Mutating an antibody Fv against an AsnC family transcriptional regulator

The starting design is an antibody Fv that sits on its target, an AsnC family transcriptional regulator, through the three CDR loops of VH, with no steady contact from VL. All structures and outcomes here are computed, and none has been checked by experiment.

Target sequence: MVVAYVMVKAASGDADRIREAIRDLDGVAEAHIVAGDMDFVVKVDVADPTDVKRVAADGVQAISGVEDTQTYIAMG

Starting design: VH: QVQLVQSGAEVKKPGSSVKVSCKASGYTSTFYIIHWVRQAPGQGLEWIGVIKINDGRLAYNQKFKGRATITADKSTSTAYMELSSLRSEDTAVYYCARKPPGYSSGDILFFVWGQGTLVTVSS VL: QIQLTQSPSSLSASVGDRVTITCSASSSSSYFYWYQQKPGKAPKAWIYKISNLASGVPSRFSGSGSGTDYTLTISSLQPEDFATYYCQQSESRLATFGGGTKVEIK

Predicted starting complex, target first:
């Protein structure tokens, strides 16, 4: 079991669509629109560390309007 | 690995309802997406609908809308499919299936399948 | 909603034959898959994203197609290939299967 947090930077004006697209990904536990340097915080809960990369890089990054992601794997 | 374990076979009378369960075992995450598919004896595969376990996000095949109800209990990692107003043509093996983590909503590959639940509708 | 027409519905062939199964979609998508199913078993993912073989699928299988027309080809049929094959297309949380093609030994 691996928990990770993916910080997402996205183009403005489309946050609701992007949040819903993130919530539709298998392995996404939570997705929140946030204020600050990033636009979303995504909690990922998967079986294997390689699945974290798939969710962040192949899932979240592939959503139209997503510009960048930063991933933090929880250690405790 | 993740296994999907379904409830046992059922025999039902026409006009009644059936509720089939699908529980993830071996992997305890509740943030996965479960699809329901059926197959009548000697017939092809028919997609019923989909649910995301943790938040209940849904879609249905239009054919089953109004008769199928897909739900989930995230505390037990279990998805349910209930079919009402049963008819003899609803006799089928009902499968739950899961797509790989991280795939988009349009990328639906059924990689992990439950063992199937035979539902027989007869008088 | 996507509709898939799979043909033929059944075929008989001999070991060593080249077999081609077709699937026509009502609209195009790059999310296109094939499954193999043997009697009494759940289907197995066989070909994903049009042409990629699933793990353990023999190289005699190939998938191709674009737009609305897709094929699964077995270059030299083997005894273990006798099964029913289903195409499947998907979009936005919705999935549709073809009617299946039963491949039988002659």
């Amino acid at each position: 079991m691996v928990v990770a947090y993916v910080m997402v930077k996205a183009a403005s004006g489309d946050a609701d669509r992007i949040r819903e697209a993130i919530r539709d990904l298998d392995g996404v536990a939570e997705a929140h629109i946030v204020a600050g340097d990033m636009d979303f915080v995504v909690k990922v809960d998967v079986a294997d560390p390689t699945d974290v990369k798939r969710v962040a890089a192949d899932g979240v990054q592939a959503i139209s309007g997503v510009e960048d992601t930063q991933t933090y794997i929880a250690m405790g | 690995q993740v296994q999907l374990v379904q409830s046992g076979a059922e025999v039902k009378k026409p006009g009644s309802s059936v509720k089939v369960s699908c529980k993830a075992s071996g992997y305890t995450s509740t943030f996965y997406i479960i699809h329901w598919v059926r197959q009548a004896p000697g017939q092809g595969l028919e997609w019923i609908g989909v649910i995301k376990i943790n938040d209940g996000r849904l879609a249905y095949n239009q054919k089953f809308k109004g008769r199928a109800t897909i739900t989930a209990d995230k505390s037990t990692s279990t998805a349910y499919m209930e079919l009402s107003s049963l008819r003899s043509e609803d006799t089928a093996v009902y499968y739950c299936a899961r797509k790989p983590p991280g795939y988009s909503s349009g990328d639906i590959l059924f990689f992990v399948w439950g063992q199937g639940t035979l539902v027989t509708v007869s008088s | 909603q996507i509709q898939l027409t799979q043909s033929p519905s059944s075929l008989s062939a001999s070991v060593g034959d080249r077999v081609t199964i077709t699937c026509s979609a009502s609209s195009s998508s790059s999310y296109f898959y094939w499954y193999q199913q043997k009697p009494g078993k759940a289907p197995k993912a066989w070909i994903y994203k049009i042409s990629n073989l699933a793990s353990g699928v023999p190289s005699r299988f190939s998938g191709s197609g674009s737009g609305t027309d897709y094929t699964l080809t077995i270059s030299s049929l083997q005894p273990e290939d006798f099964a029913t094959y289903y195409c499947q297309q998907s979009e936005s949380r919705l999935a549709t299967f073809g009617g299946g093609t039963k491949v039988e030994i002659k």

Numbering runs sequentially along each chain. In CDR-H1, VH F31 lies across target G27, V28, A29 and D45, while VH Y27 and S29 hydrogen-bond to the D45 backbone. CDR-H2 forms salt bridges with target E20, R23 and D24. VH I33, R98 and G102 converge on target D26, a loop residue, and VH P101 rests against target D51.

VH N54V is evaluated for its effect on binding, and the predicted call is neutral. This CDR-H2 asparagine only grazes target V28 and A29. The valine mutant cannot be placed reliably, so its contacts offer no explanation. N54 stays.

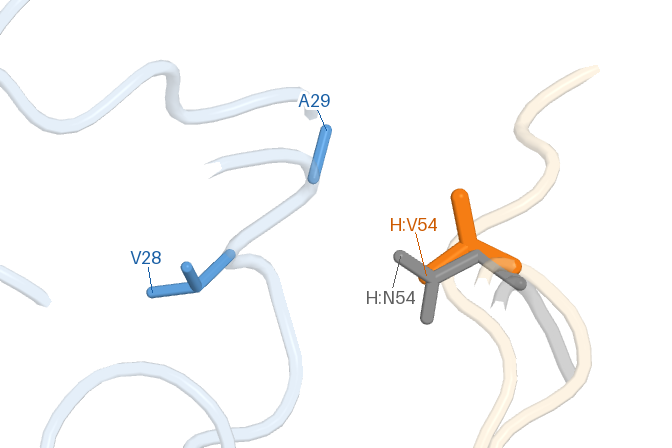
VH N54V near target V28 and A29, with the old side chain in gray, the new one in orange and target residues in blue. Each close-up shows one of several predicted models, with close polar atoms joined by dashes; some don't hold up in repeat predictions, and the text doesn't count them.

With the starting design as the baseline, VH P101H leaves predicted affinity about level. Histidine keeps this CDR-H3 position against target D51, reaches V46 and hydrogen-bonds to D26. Meanwhile VH Y27 loses contacts with target D45 and V46, so gains and losses may cancel. Proline stays.

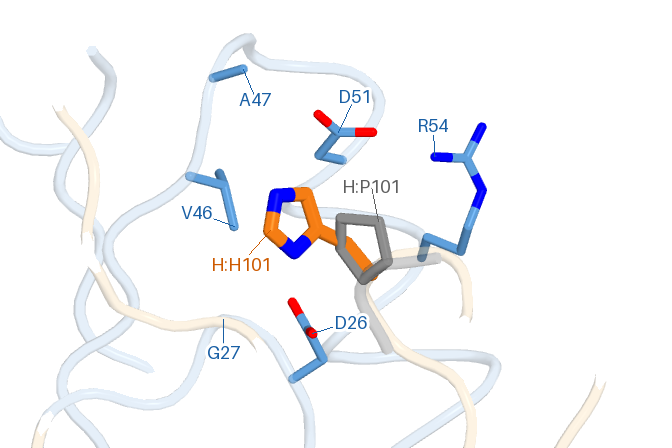
VH P101H with target D26, V46, D51 and R54.

Mutant VH I33S is predicted to be affinity-enhancing. Isoleucine in CDR-H1 presses a nonpolar side chain against target D26. Serine keeps the backbone hydrogen bond to that aspartate and adds one from its hydroxyl. A polar partner probably suits the carboxylate better, even though VH R98 loses its salt bridge to it. This mutant becomes the working design, the baseline for what follows.

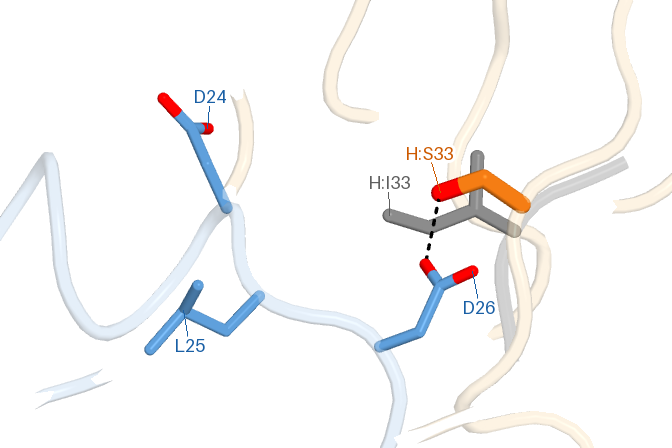
VH I33S with target D24, L25 and D26.

For VH Y27I, the computed call on binding is neutral. The CDR-H1 tyrosine leans on target V46 and A47, whereas isoleucine makes no lasting contact, which suggests that this packing contributes little. Y27 is retained.

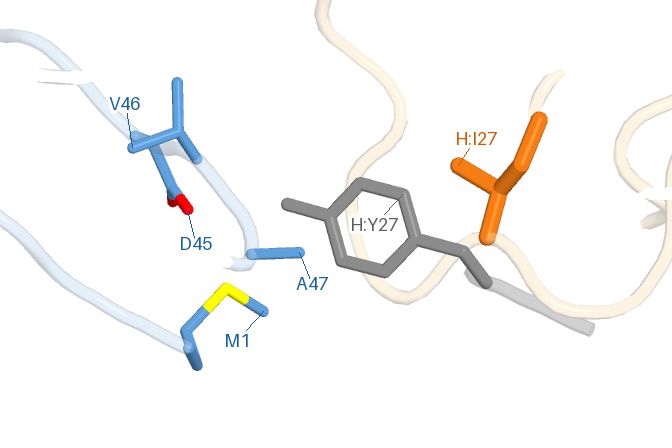
VH Y27I with target M1, D45, V46 and A47.

Against the working design, VH S104A keeps modelled affinity at baseline. Either residue at this CDR-H3 position only brushes target L25, D58, G59 and A62, so the hydroxyl appears dispensable. The mutation is not kept.

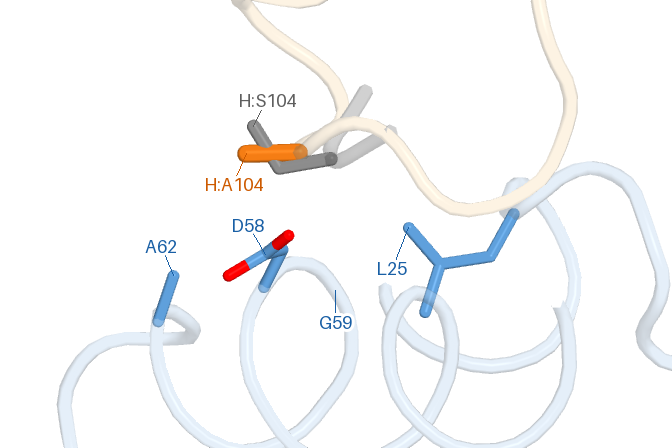
VH S104A with target L25, D58, G59 and A62.

Mutant VH F111E is predicted to be strongly affinity-enhancing. The CDR-H3 phenylalanine has no stable partner on the target, but glutamate forms a salt bridge with R54 on a target helix. VH Y103 also gains a backbone hydrogen bond with target D26, and VH S105 bonds to target D24, while CDR-H2 gives up some polar contacts. The charge pair and the better-seated CDR-H3 plausibly both contribute. F111E joins the working design.

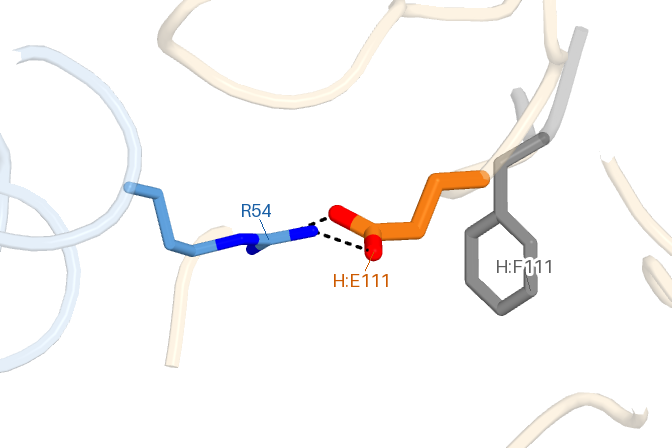
VH F111E with target R54.

VH F31N is assessed for binding, and the prediction is neutral. Asparagine preserves the backbone hydrogen bond with target G27 and the packing along G27, V28 and A29, but no longer reaches D45. The aromatic ring seems unnecessary for holding this stretch. F31 stays.

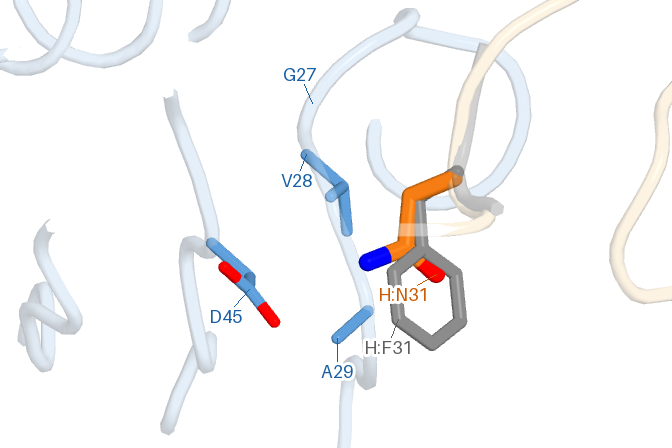
VH F31N with target G27, V28, A29 and D45.

Relative to the working design, VH S105T lowers predicted affinity. Both residues hydrogen-bond from CDR-H3 to target D24 through backbone and side chain, and threonine adds packing against it. Its extra methyl may sit awkwardly beside the carboxylate, but the contacts do not explain the decline. Serine is retained.

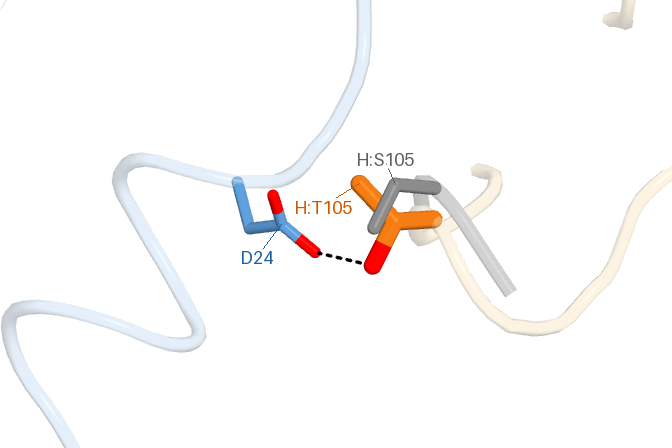
VH S105T with target D24.

Mutant VH P101K is modelled as affinity-lowering. Where proline simply rests on target D51, lysine adds salt bridges to D48 and D51. However, the Fv shifts on the target, and VH Y27 loses its hydrogen bonds to target D45 and V46. The new charge pairs may come at the expense of the overall fit, and the mutation is dropped.

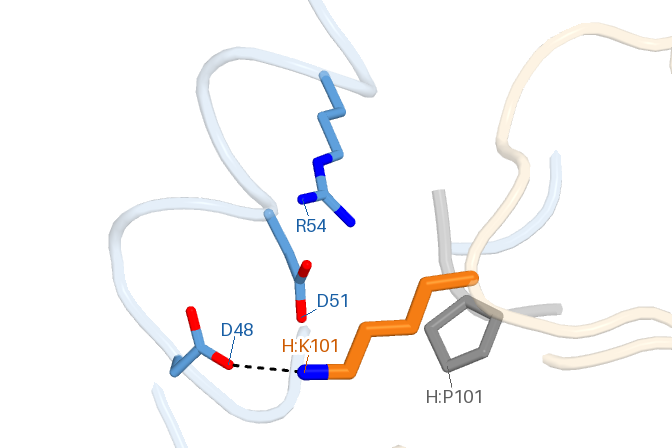
VH P101K with target D48, D51 and R54, the previous binder overlaid on the new pose.

For VH P101R, the predicted effect on binding is unfavorable. Arginine forms a salt bridge with target D51 but brings its positive charge close to target R54. The Fv again shifts, and VH Y27 loses the same bonds. Repulsion may add to the cost of rearranging, so proline stays.

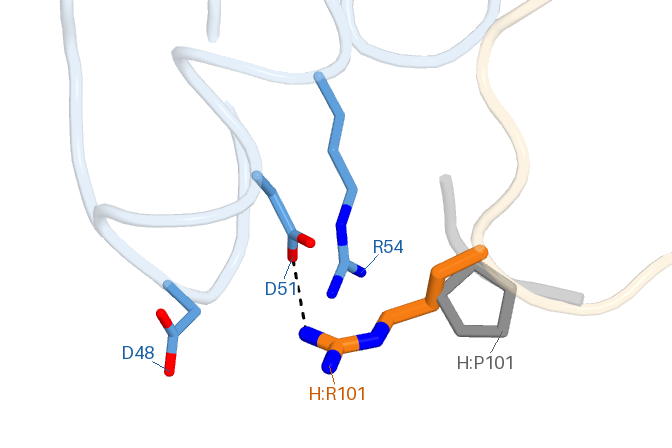
VH P101R with target D48, D51 and R54, the previous binder overlaid on the new pose.

With the working design as the baseline, VH S29F raises predicted affinity. By now the serine only skims target D45, and phenylalanine makes no steady target contact. The changes lie with its neighbors: VH T28 now hydrogen-bonds to and packs against target D45, VH Y32 meets target G27, and VH Y27 releases target D45 and V46. The benefit is probably indirect, through a reshaped CDR-H1. S29F is carried forward.

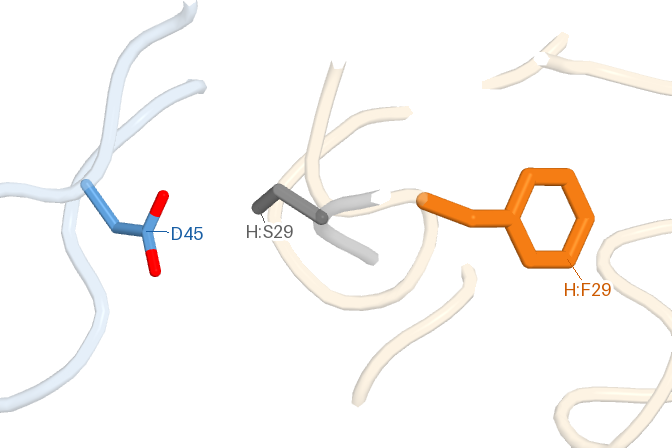
VH S29F with target D45.

Mutant VH G26L is predicted to be affinity-preserving. Glycine and leucine alike sit at the fringe of the interface, where CDR-H1 hardly reaches target M1 and A47. The added bulk apparently finds nothing to grip, and glycine stays.

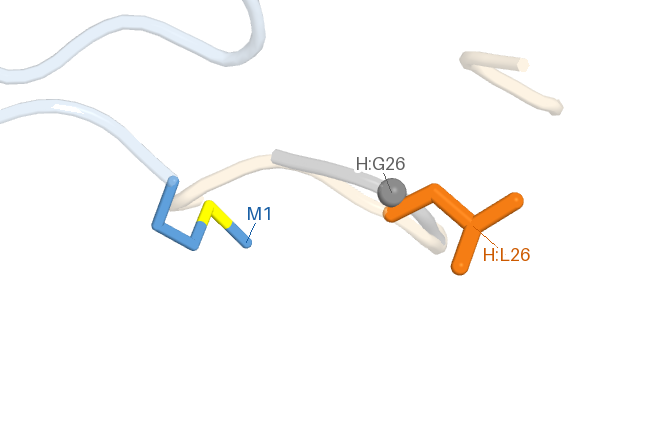
VH G26L with target M1.

VH E111D is evaluated for binding, and the computed call is unfavorable. Aspartate keeps the charge but is a methylene shorter, and the salt bridge with target R54 disappears, as does the packing of VH P101 against that arginine. Reach thus seems to matter along with charge. Glutamate is retained.

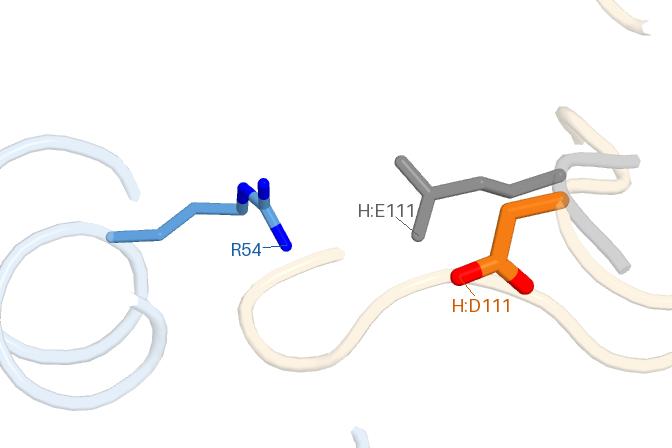
VH E111D with target R54.

Compared with the working design, VH P101Q sharply lowers predicted affinity. Proline lies against target D51 and R54. Glutamine instead packs against target D26 and V46, with hydrogen bonds to the D45 backbone and, through its own backbone, to R54. VH T28 loses its hold on target D45, and VH F31 its packing on target G27. Glutamine may be intruding on the surface that CDR-H1 uses, and it is set aside.

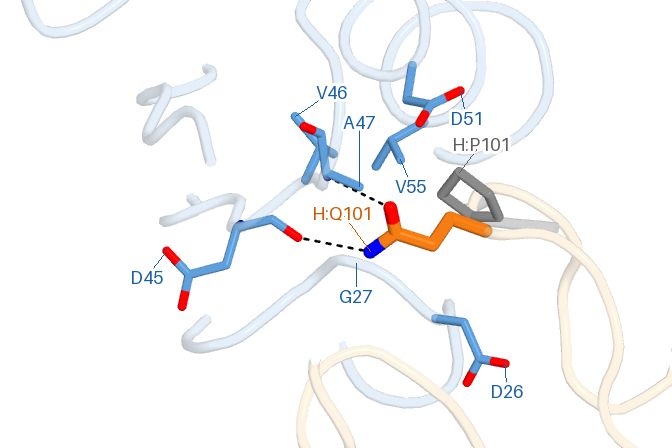
VH P101Q with target D26, G27, D45, V46 and D51.

Mutant VH G106E is computed to be affinity-preserving. Neither residue at this CDR-H3 position holds a contact with the target, so the added charge has no evident partner. The working design is unchanged.

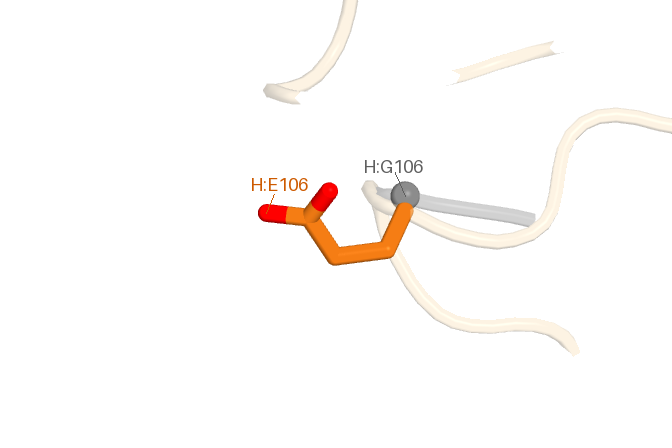
VH G106E, with no target residue near enough to be drawn.

For VH Y32R, the predicted call on binding is unfavorable. The CDR-H1 tyrosine covers target D26 and G27, while arginine gives up G27 and forms a salt bridge with D26. VH K99 also pairs with that aspartate, and VH K52 loses its own bridge to it. Positive charges may be competing for the same carboxylate. Tyrosine stays.

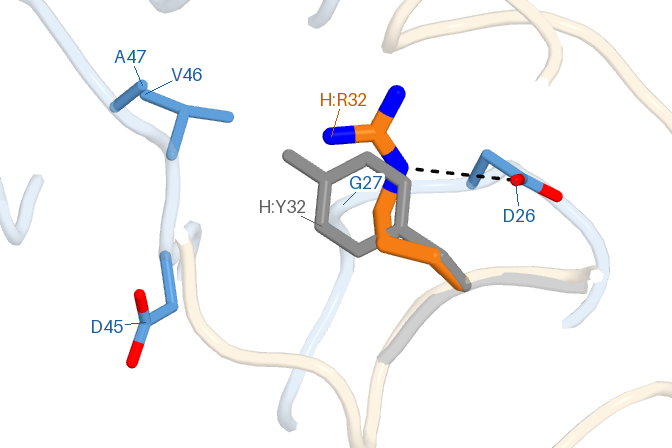
VH Y32R with target D26, G27 and D45.

Against the working design, VH F31T holds expected affinity at baseline. Threonine retains the backbone hydrogen bond with target G27 and the packing from G27 to A29, and trades packing on target D45 for a hydrogen bond to its backbone. As with asparagine, a smaller side chain seems sufficient. F31 is kept.

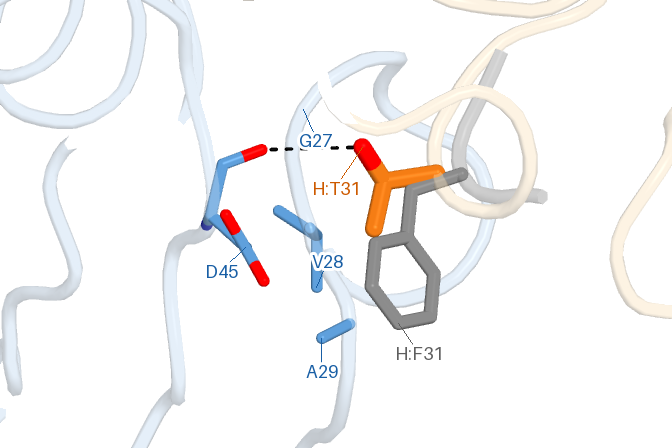
VH F31T with target G27, V28, A29 and D45.

The best design of the series carries VH S29F + I33S + F111E, with VL unchanged. It is predicted to bind far better than the start, and its interface is modelled with confidence.

Final design: VH: QVQLVQSGAEVKKPGSSVKVSCKASGYTFTFYSIHWVRQAPGQGLEWIGVIKINDGRLAYNQKFKGRATITADKSTSTAYMELSSLRSEDTAVYYCARKPPGYSSGDILFEVWGQGTLVTVSS VL: QIQLTQSPSSLSASVGDRVTITCSASSSSSYFYWYQQKPGKAPKAWIYKISNLASGVPSRFSGSGSGTDYTLTISSLQPEDFATYYCQQSESRLATFGGGTKVEIK

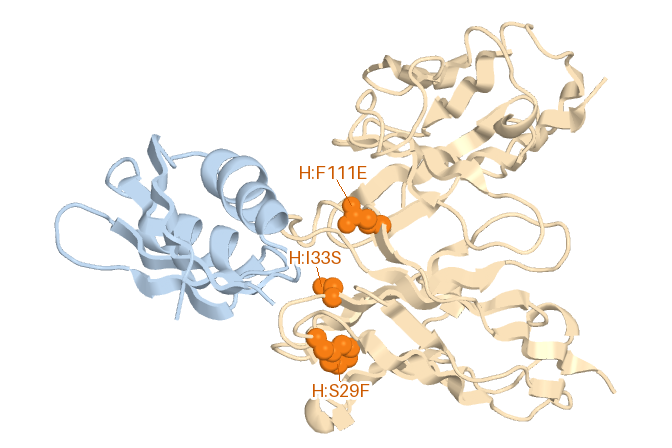
The whole final complex, with the target in pale blue, the Fv in pale orange and the side chains of VH S29F + I33S + F111E as orange spheres.

The predictions favor a binder that surrounds target D26 with hydrogen bonds and also reaches target R54. That means a small hydroxyl side chain at VH 33, supported by the backbones of VH G102 and Y103 and a salt bridge from VH K52, and an acid as long as glutamate at VH 111. They prefer serine to threonine at VH 105, facing target D24, and tyrosine to arginine at VH 32. Phenylalanine at VH 29 is favored, perhaps because it helps VH T28 meet target D45. VH 31 keeps its backbone bond to target G27 with either an aromatic or a smaller polar side chain, and VH 26, 27, 104 and 106 tolerate the replacements tried.

At VH 101, against target D51 and R54, the predictions favor keeping proline. Histidine is tolerated in the starting design, but the long, flexible lysine, arginine and especially glutamine fare worse in later ones. They also argue against adding positive charge merely because the site is rich in acids, since a new salt bridge can come with a shifted pose or the loss of an existing pair.